Mutations in a minibinder against a DUF2505 domain-containing protein

The target is a DUF2505 domain-containing protein from Alcanivoracaceae.

Target sequence: MQFNESNRYPFPACAVVQVFGDKDYFITKYTGAGASNIQLLDEQQDDGKTRIAVSRQVDIDVDVPAFARKFVPDTITVVQVDSWDQTTLRGHLDIQFKGMPAVVKCDMTLADENDGCVLNLHFSVSINVPIVGDKLAKVLGADLKKKFQRDSHHAQEVMAEFVQRYL

Starting binder sequence: MTEAERRERRRTLRERRELIRILIEKGGFSAGSVDVLRELESLASRMLASPSDDDAAVGISAEVLRYVIVLRKLFKSMKGPI

Predicted complex (target, then binder):
Amino acid sequence: MQFNESNRYPFPACAVVQVFGDKDYFITKYTGAGASNIQLLDEQQDDGKTRIAVSRQVDIDVDVPAFARKFVPDTITVVQVDSWDQTTLRGHLDIQFKGMPAVVKCDMTLADENDGCVLNLHFSVSINVPIVGDKLAKVLGADLKKKFQRDSHHAQEVMAEFVQRYL
Amino acid sequence: MTEAERRERRRTLRERRELIRILIEKGGFSAGSVDVLRELESLASRMLASPSDDDAAVGISAEVLRYVIVLRKLFKSMKGPI
Repeated sequence: MQFNESNRYPFPACAVVQVFGDKDYFITKYTGAGASNIQLLDEQQDDGKTRIAVSRQVDIDVDVPAFARKFVPDTITVVQVDSWDQTTLRGHLDIQFKGMPAVVKCDMTLADENDGCVLNLHFSVSINVPIVGDKLAKVLGADLKKKFQRDSHHAQEVMAEFVQRYL
Repeated sequence: MTEAERRERRRTLRERRELIRILIEKGGFSAGSVDVLRELESLASRMLASPSDDDAAVGISAEVLRYVIVLRKLFKSMKGPI
């Protein structure tokens, strides 16, 4: 299942892309989103290309009925890898959910727009479940799309903090 | 597969179909997630009506039900994938 989204930042693309290569941005963003056990797995920076891999634990919401709770762990470990080329302003992210047959991918571009920039995002949701995987990916991808604008507000607040390093 | 294994598989399949029906009625899922659960319920009913040893039984395993429940909750509550 695939969908497109966009975000706008009131900062130049060349500053925003440097924040996307800053491990402290991701750690602060995930902490503020309520994740625990945040671990930096990999940090690479070479010739304007960056790669940041972070694992985190996210709590599962408790609105599951009591009879179904025995199927649901208390937390899920999420591994996200963000890669950017600061010269081409192209990026890619990968999200894997430990013990779950789900992968979220996003191809990203960043471009100057007036006095700010626009981040264009192309999401792909893959769920490797027999029989119903494609239908489940459509349902869950639609849910992710609906929540994207709400969830991006926190990321924009953290961006405004860290972009000051690169202005 | 032995006759005892076939009886156990069918008993398990009936139990999982009943669990799916309860999840549809009382699980508090969205309409789209209920459609996924109804597809699994329908598959279970067809398999119980016509015995088969194929991969369709894998689609109704306890693990698949867990994936539907957990992934829905996770995607609903997950923040900041960017």

All structures and binding outcomes are computed predictions, untested by experiment.

With asparagine in place of Val64, in helix 3 of the binder, predicted recognition of the target is better. Valine rests against target Val129, whereas asparagine also reaches Pro130. Elsewhere, binder Val70 meets target Pro73, and binder Met78 gains a backbone hydrogen bond to target Lys147. A small polar residue may seat the helix better against the target loop. This variant becomes the parent, the design on which further mutations are made.

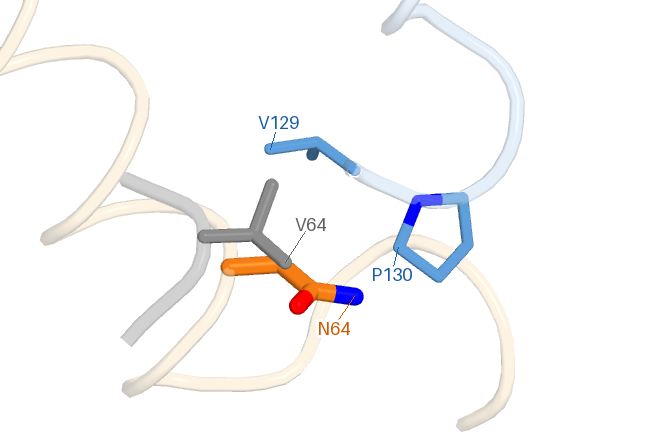
Asparagine (orange) in place of binder Val64 (gray), with target Val129 and Pro130 (blue). In every panel, a dashed line is a polar contact in that particular model; the discussion ignores those that don't recur across predictions.

The verdict on glycine in place of Pro81, in the binder's tail, is reduced predicted binding. Proline only grazes target Lys29, and glycine forms a backbone hydrogen bond to target Arg56. However, binder Glu39, Asn64 and Lys76 lose their respective contacts with target Val132, Pro130 and Lys147. Glycine's flexibility may unsettle the tail, and the parent is retained.

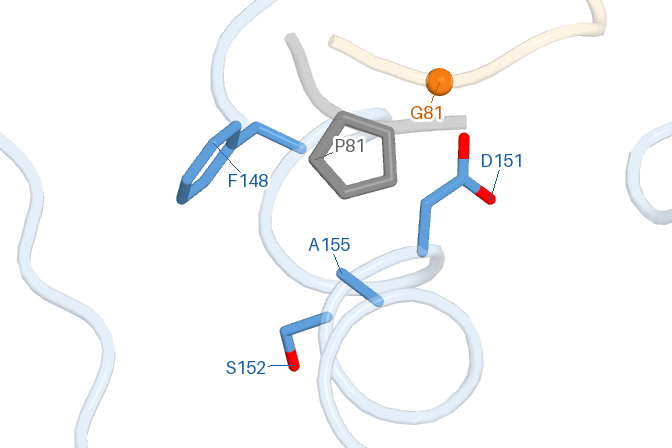
Glycine in place of binder Pro81, with target Phe148, Asp151, Ser152 and Ala155.

The modelled interaction made with arginine in place of Lys76, in binder helix 3, loses strength against the parent. Lysine lies against target Val62 and makes a backbone hydrogen bond to Lys147, while arginine merely brushes target Asp143 and Lys147. Positive charge alone appears insufficient here, and the mutation is dropped.

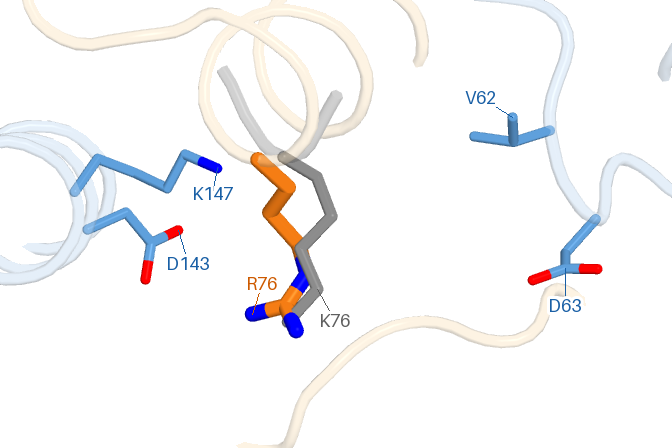
Arginine in place of binder Lys76, with target Val62, Asp63, Asp143 and Lys147.

With lysine in place of binder Asn64, the predicted interaction is severely undermined. Asparagine sits against target Val129 and Pro130, but the lysine variant cannot be placed reliably on the target. A long, charged side chain may fit poorly beside this nonpolar loop. Asn64 stays.

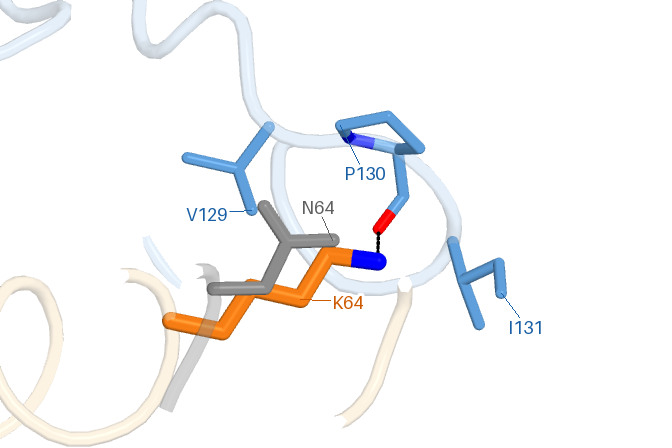
Lysine in place of binder Asn64, with target Val129, Pro130 and Ile131.

In the variant with phenylalanine in place of Glu39, in binder helix 2, computed recognition is far poorer. Glutamate touches target Val132 and forms a salt bridge with Lys135. No dependable complex emerges for the variant, so loss of that charge pair is only a plausible cause. The parent stands.

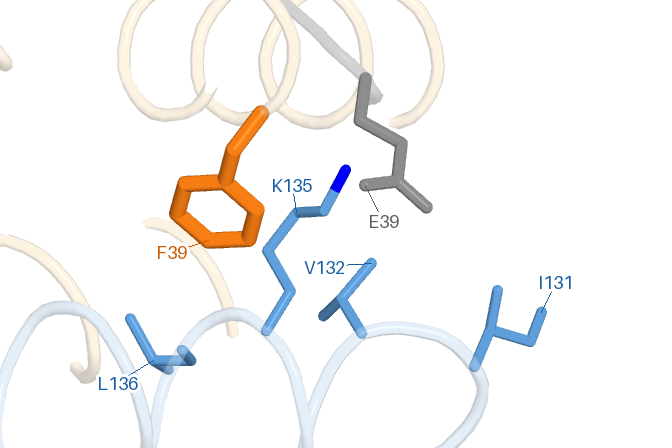
Phenylalanine in place of binder Glu39, with target Ile131, Val132, Lys135 and Leu136.

The verdict on phenylalanine in place of binder Val70, together with tyrosine in place of Gly80, is greatly reduced predicted binding. Valine nestles among target Val72, Pro73, Ile76 and Met100, and glycine makes a backbone hydrogen bond to target Asp151. Either aromatic ring could crowd its site, but the variant has no trustworthy bound arrangement and the effects cannot be separated. Neither mutation is kept.

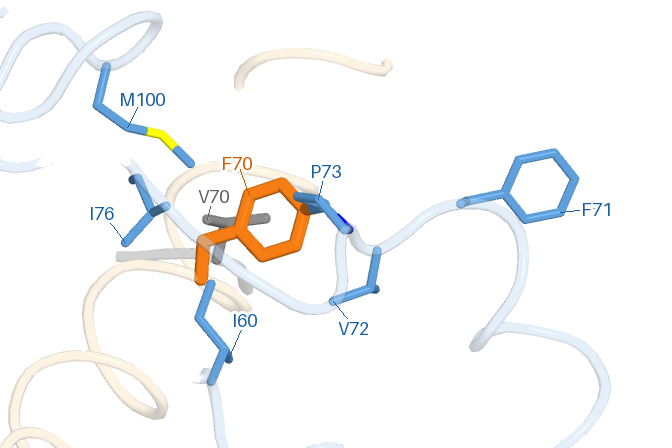
Phenylalanine in place of binder Val70, with target Val72, Pro73, Ile76 and Met100.

The modelled interaction made with alanine in place of binder Leu19 and valine in place of Gly59 loses strength against the parent. In helix 1, leucine contacts target Phe71, whereas alanine contacts Phe67. In the loop, glycine skims target Ile131, while valine engages both Pro130 and Ile131, and binder Asn64 loses its hold on target Pro130. Either the smaller helix residue or a displaced loop could be responsible, and the pair is discarded.

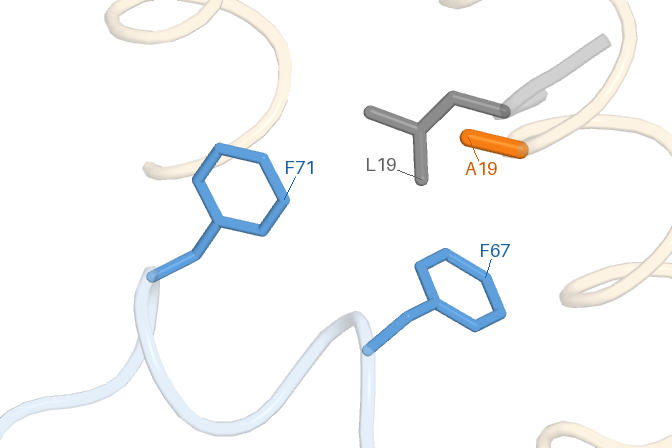
Alanine in place of binder Leu19, with target Phe67 and Phe71.

With leucine in place of binder Arg16 and leucine in place of Phe29, the predicted interaction is greatly reinforced. Arg16, in helix 1, has no lasting target contact, but Leu16 lies against target Phe71, a suitable nonpolar partner. Binder Thr12 and Glu15 gain contacts with target Phe71 and Phe67, respectively. Binder loop position 29 makes no consistent contact before or after.

The gain comes even though binder Arg11 approaches the similarly charged target Lys70, binder Leu19 leaves target Phe71, and binder Val36 and Leu40 leave target Val132. A closer fit of helix 1 on the aromatic patch is a reasonable inference, although this step isolates neither mutation. Both pass into the new parent.

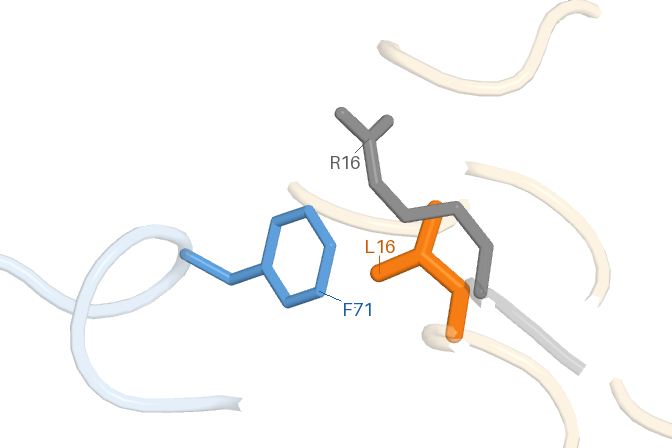
Leucine in place of binder Arg16, with target Phe71 and the previous binder superimposed on the new pose.

With arginine in place of Gly80, in the binder's tail, predicted recognition is essentially intact. Arginine keeps the backbone hydrogen bond to target Asp151, adds one to the backbone of Phe148, and lies along Phe148, Asp151, Ser152 and Ala155. The backbone bond to target Lys29 shifts from binder Ile82 to Pro81. The contacts do not explain why the added packing brings no clear benefit, and the parent keeps glycine.

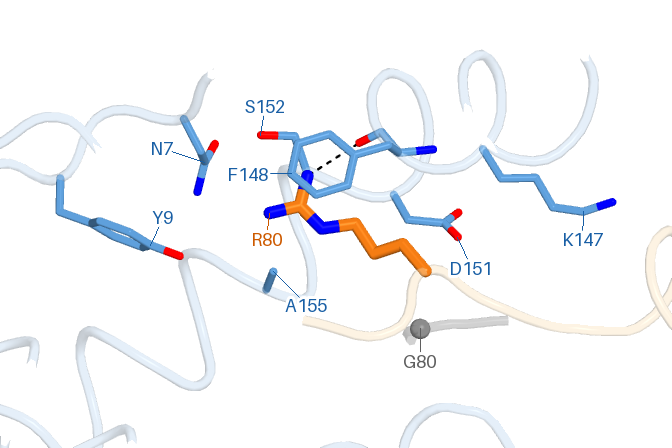
Arginine in place of binder Gly80, with target Phe148, Asp151, Ser152 and Ala155.

The verdict on alanine in place of binder Pro81 is sharply reduced computed binding. Both residues make a backbone hydrogen bond to target Gln80. Elsewhere, binder Leu71 loses target Ile127, and binder Lys26 gains a hydrogen bond to the backbone of target Asp63. These modest shifts hardly explain so large a loss. Since glycine also fares poorly here, proline's rigid ring may be what matters, and it is retained.

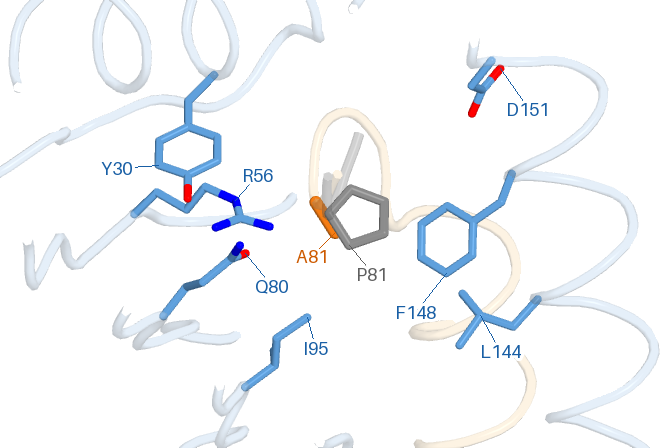
Alanine in place of binder Pro81, with target Tyr30, Arg56, Gln80 and Phe148.

The modelled interaction made with leucine in place of binder Ile60 and alanine in place of Phe75 is far weaker than the parent's. In the loop, isoleucine contacts target Ile131, while leucine finds no stable partner. In helix 3, phenylalanine fits among target Phe97, Val104 and Leu140, while alanine meets only Asp143. Emptying that hydrophobic site is probably costly, though the loop mutation may contribute. Both are dropped.

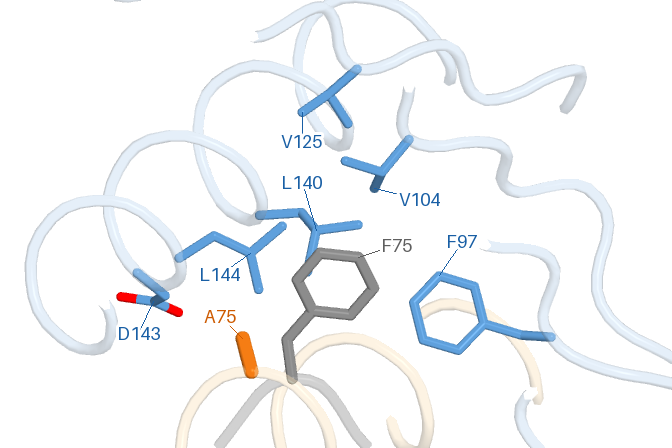
Alanine in place of binder Phe75, with target Phe97, Val104, Leu140 and Asp143.

With glutamine in place of binder Arg66 and glycine in place of Pro81, the predicted interaction is badly undermined. In helix 3, glutamine preserves arginine's packing against target Phe71 and the hydrogen bond to its backbone. Glycine bonds to target Arg56 instead of Gln80, and binder Ile82 loses target Leu93. The earlier steps at position 81 cast suspicion on the tail, without excluding an effect of glutamine. The parent is unchanged.

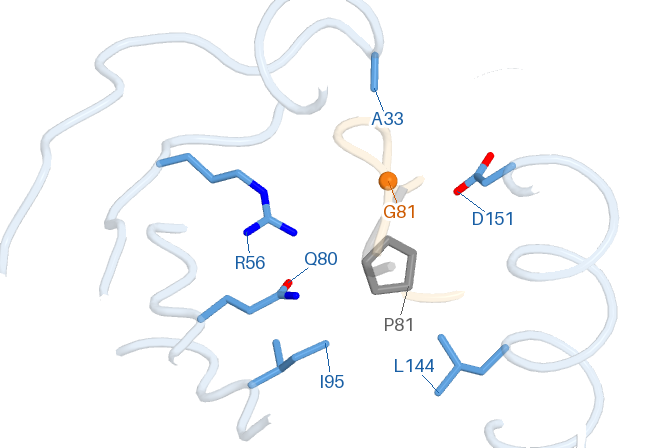
Glycine in place of binder Pro81, with target Ala33, Arg56, Gln80 and Asp151.

In the variant with isoleucine in place of binder Lys26 and arginine in place of Lys73, expected recognition is much poorer. Lys26, in helix 1, forms a salt bridge with target Asp63. Lys73, in helix 3, contacts target Ile60 and Val72 and hydrogen bonds to the backbone of Asp61. Isoleucine cannot pair with a charge, and arginine's broader tip may fit poorly, but no reliable complex is available to test either idea. Both lysines remain.

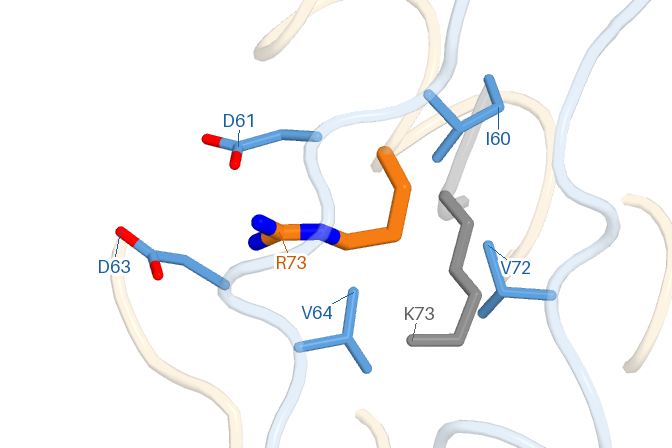
Arginine in place of binder Lys73, with target Ile60, Asp61, Asp63 and Val72.

The verdict on aspartate in place of Glu15 and threonine in place of Leu16, both in binder helix 1, is greatly reduced predicted binding. Glutamate contacts target Phe67 and Phe71 and forms a salt bridge with Lys70, while aspartate retains only Phe67. Threonine loses leucine's contact with target Phe71, and binder Arg66 no longer bonds to that residue's backbone. Shorter side chains appear to cover this patch poorly, though their separate effects are unknown. Neither is adopted.

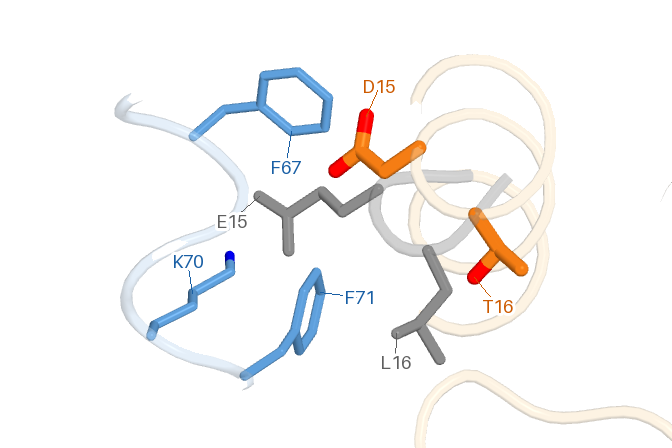
Aspartate in place of binder Glu15 and threonine in place of Leu16, with target Phe67, Lys70 and Phe71.

The modelled interaction made with tryptophan in place of binder Gly59 and leucine in place of Ser77 loses much strength against the parent. Glycine lightly touches target Pro130 and Ile131, while tryptophan has no persistent contact. In helix 3, leucine turns serine's glancing approach into packing against target Ile60. Binder Ile60 slips from target Ile131 to Pro130, which binder Asn64 loses. The bulky ring may distort the binder loop, but leucine could share the responsibility. Both are discarded.

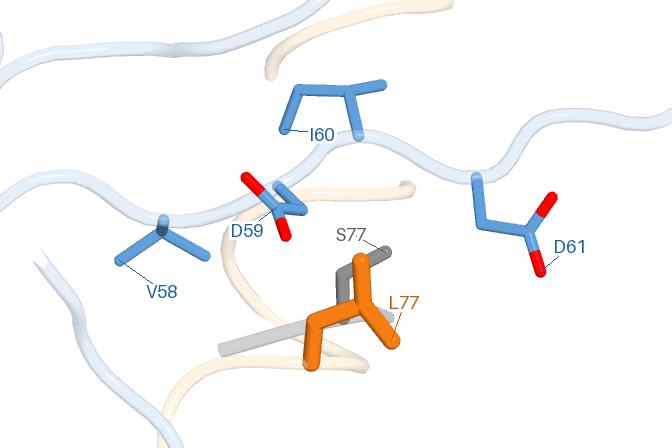
Leucine in place of binder Ser77, with target Val58, Asp59, Ile60 and Asp61.

The best design carries leucine in place of Arg16, leucine in place of Phe29 and asparagine in place of Val64. Its predicted binding is far better than that of the starting design, and its interface is modelled with confidence.

Final binder sequence: MTEAERRERRRTLRELRELIRILIEKGGLSAGSVDVLRELESLASRMLASPSDDDAAVGISAENLRYVIVLRKLFKSMKGPI

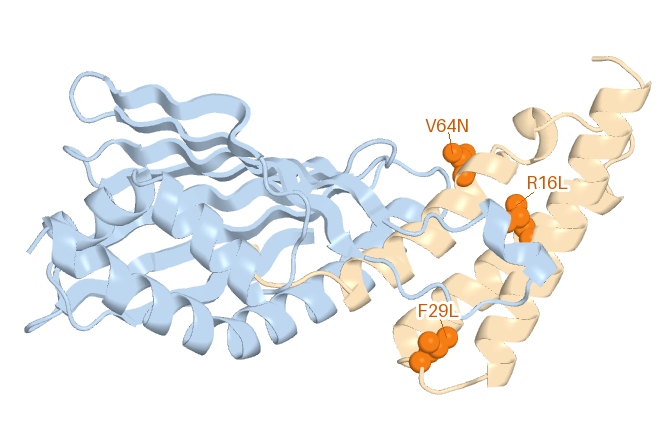
The final complex, with the target in pale blue, the binder in pale orange and the side chains that differ from the start as orange spheres.

The predictions favor a hydrophobic face on binder helix 3, where Tyr67, Val70, Leu71, Leu74 and Phe75 cover the region around target Phe97, Met100 and Leu140. They also favor nonpolar cover for target Phe67 and Phe71, supplied in part by binder Leu16 (introduced together with Leu29) and the stem of Glu15. At binder position 64, asparagine is preferred over valine and lysine. The tail does best with a rigid Pro81, beside an Ile82 that reaches target Leu93, Leu121, Phe123 and Phe148. Binder Glu15, Lys26 and Glu39 supply charges complementary to target Lys70, Asp63 and Lys135, respectively.

On the binder, the predictions disfavor glycine or alanine at 81, arginine at 76 and phenylalanine at 39. Less certainly, because these mutations come in pairs, they disfavor added bulk at 59 or 70, smaller side chains at 15, 16, 19 or 75, and replacing Lys26 or Lys73. Arginine is tolerated at 80, where it shows that extra contacts need not improve predicted binding.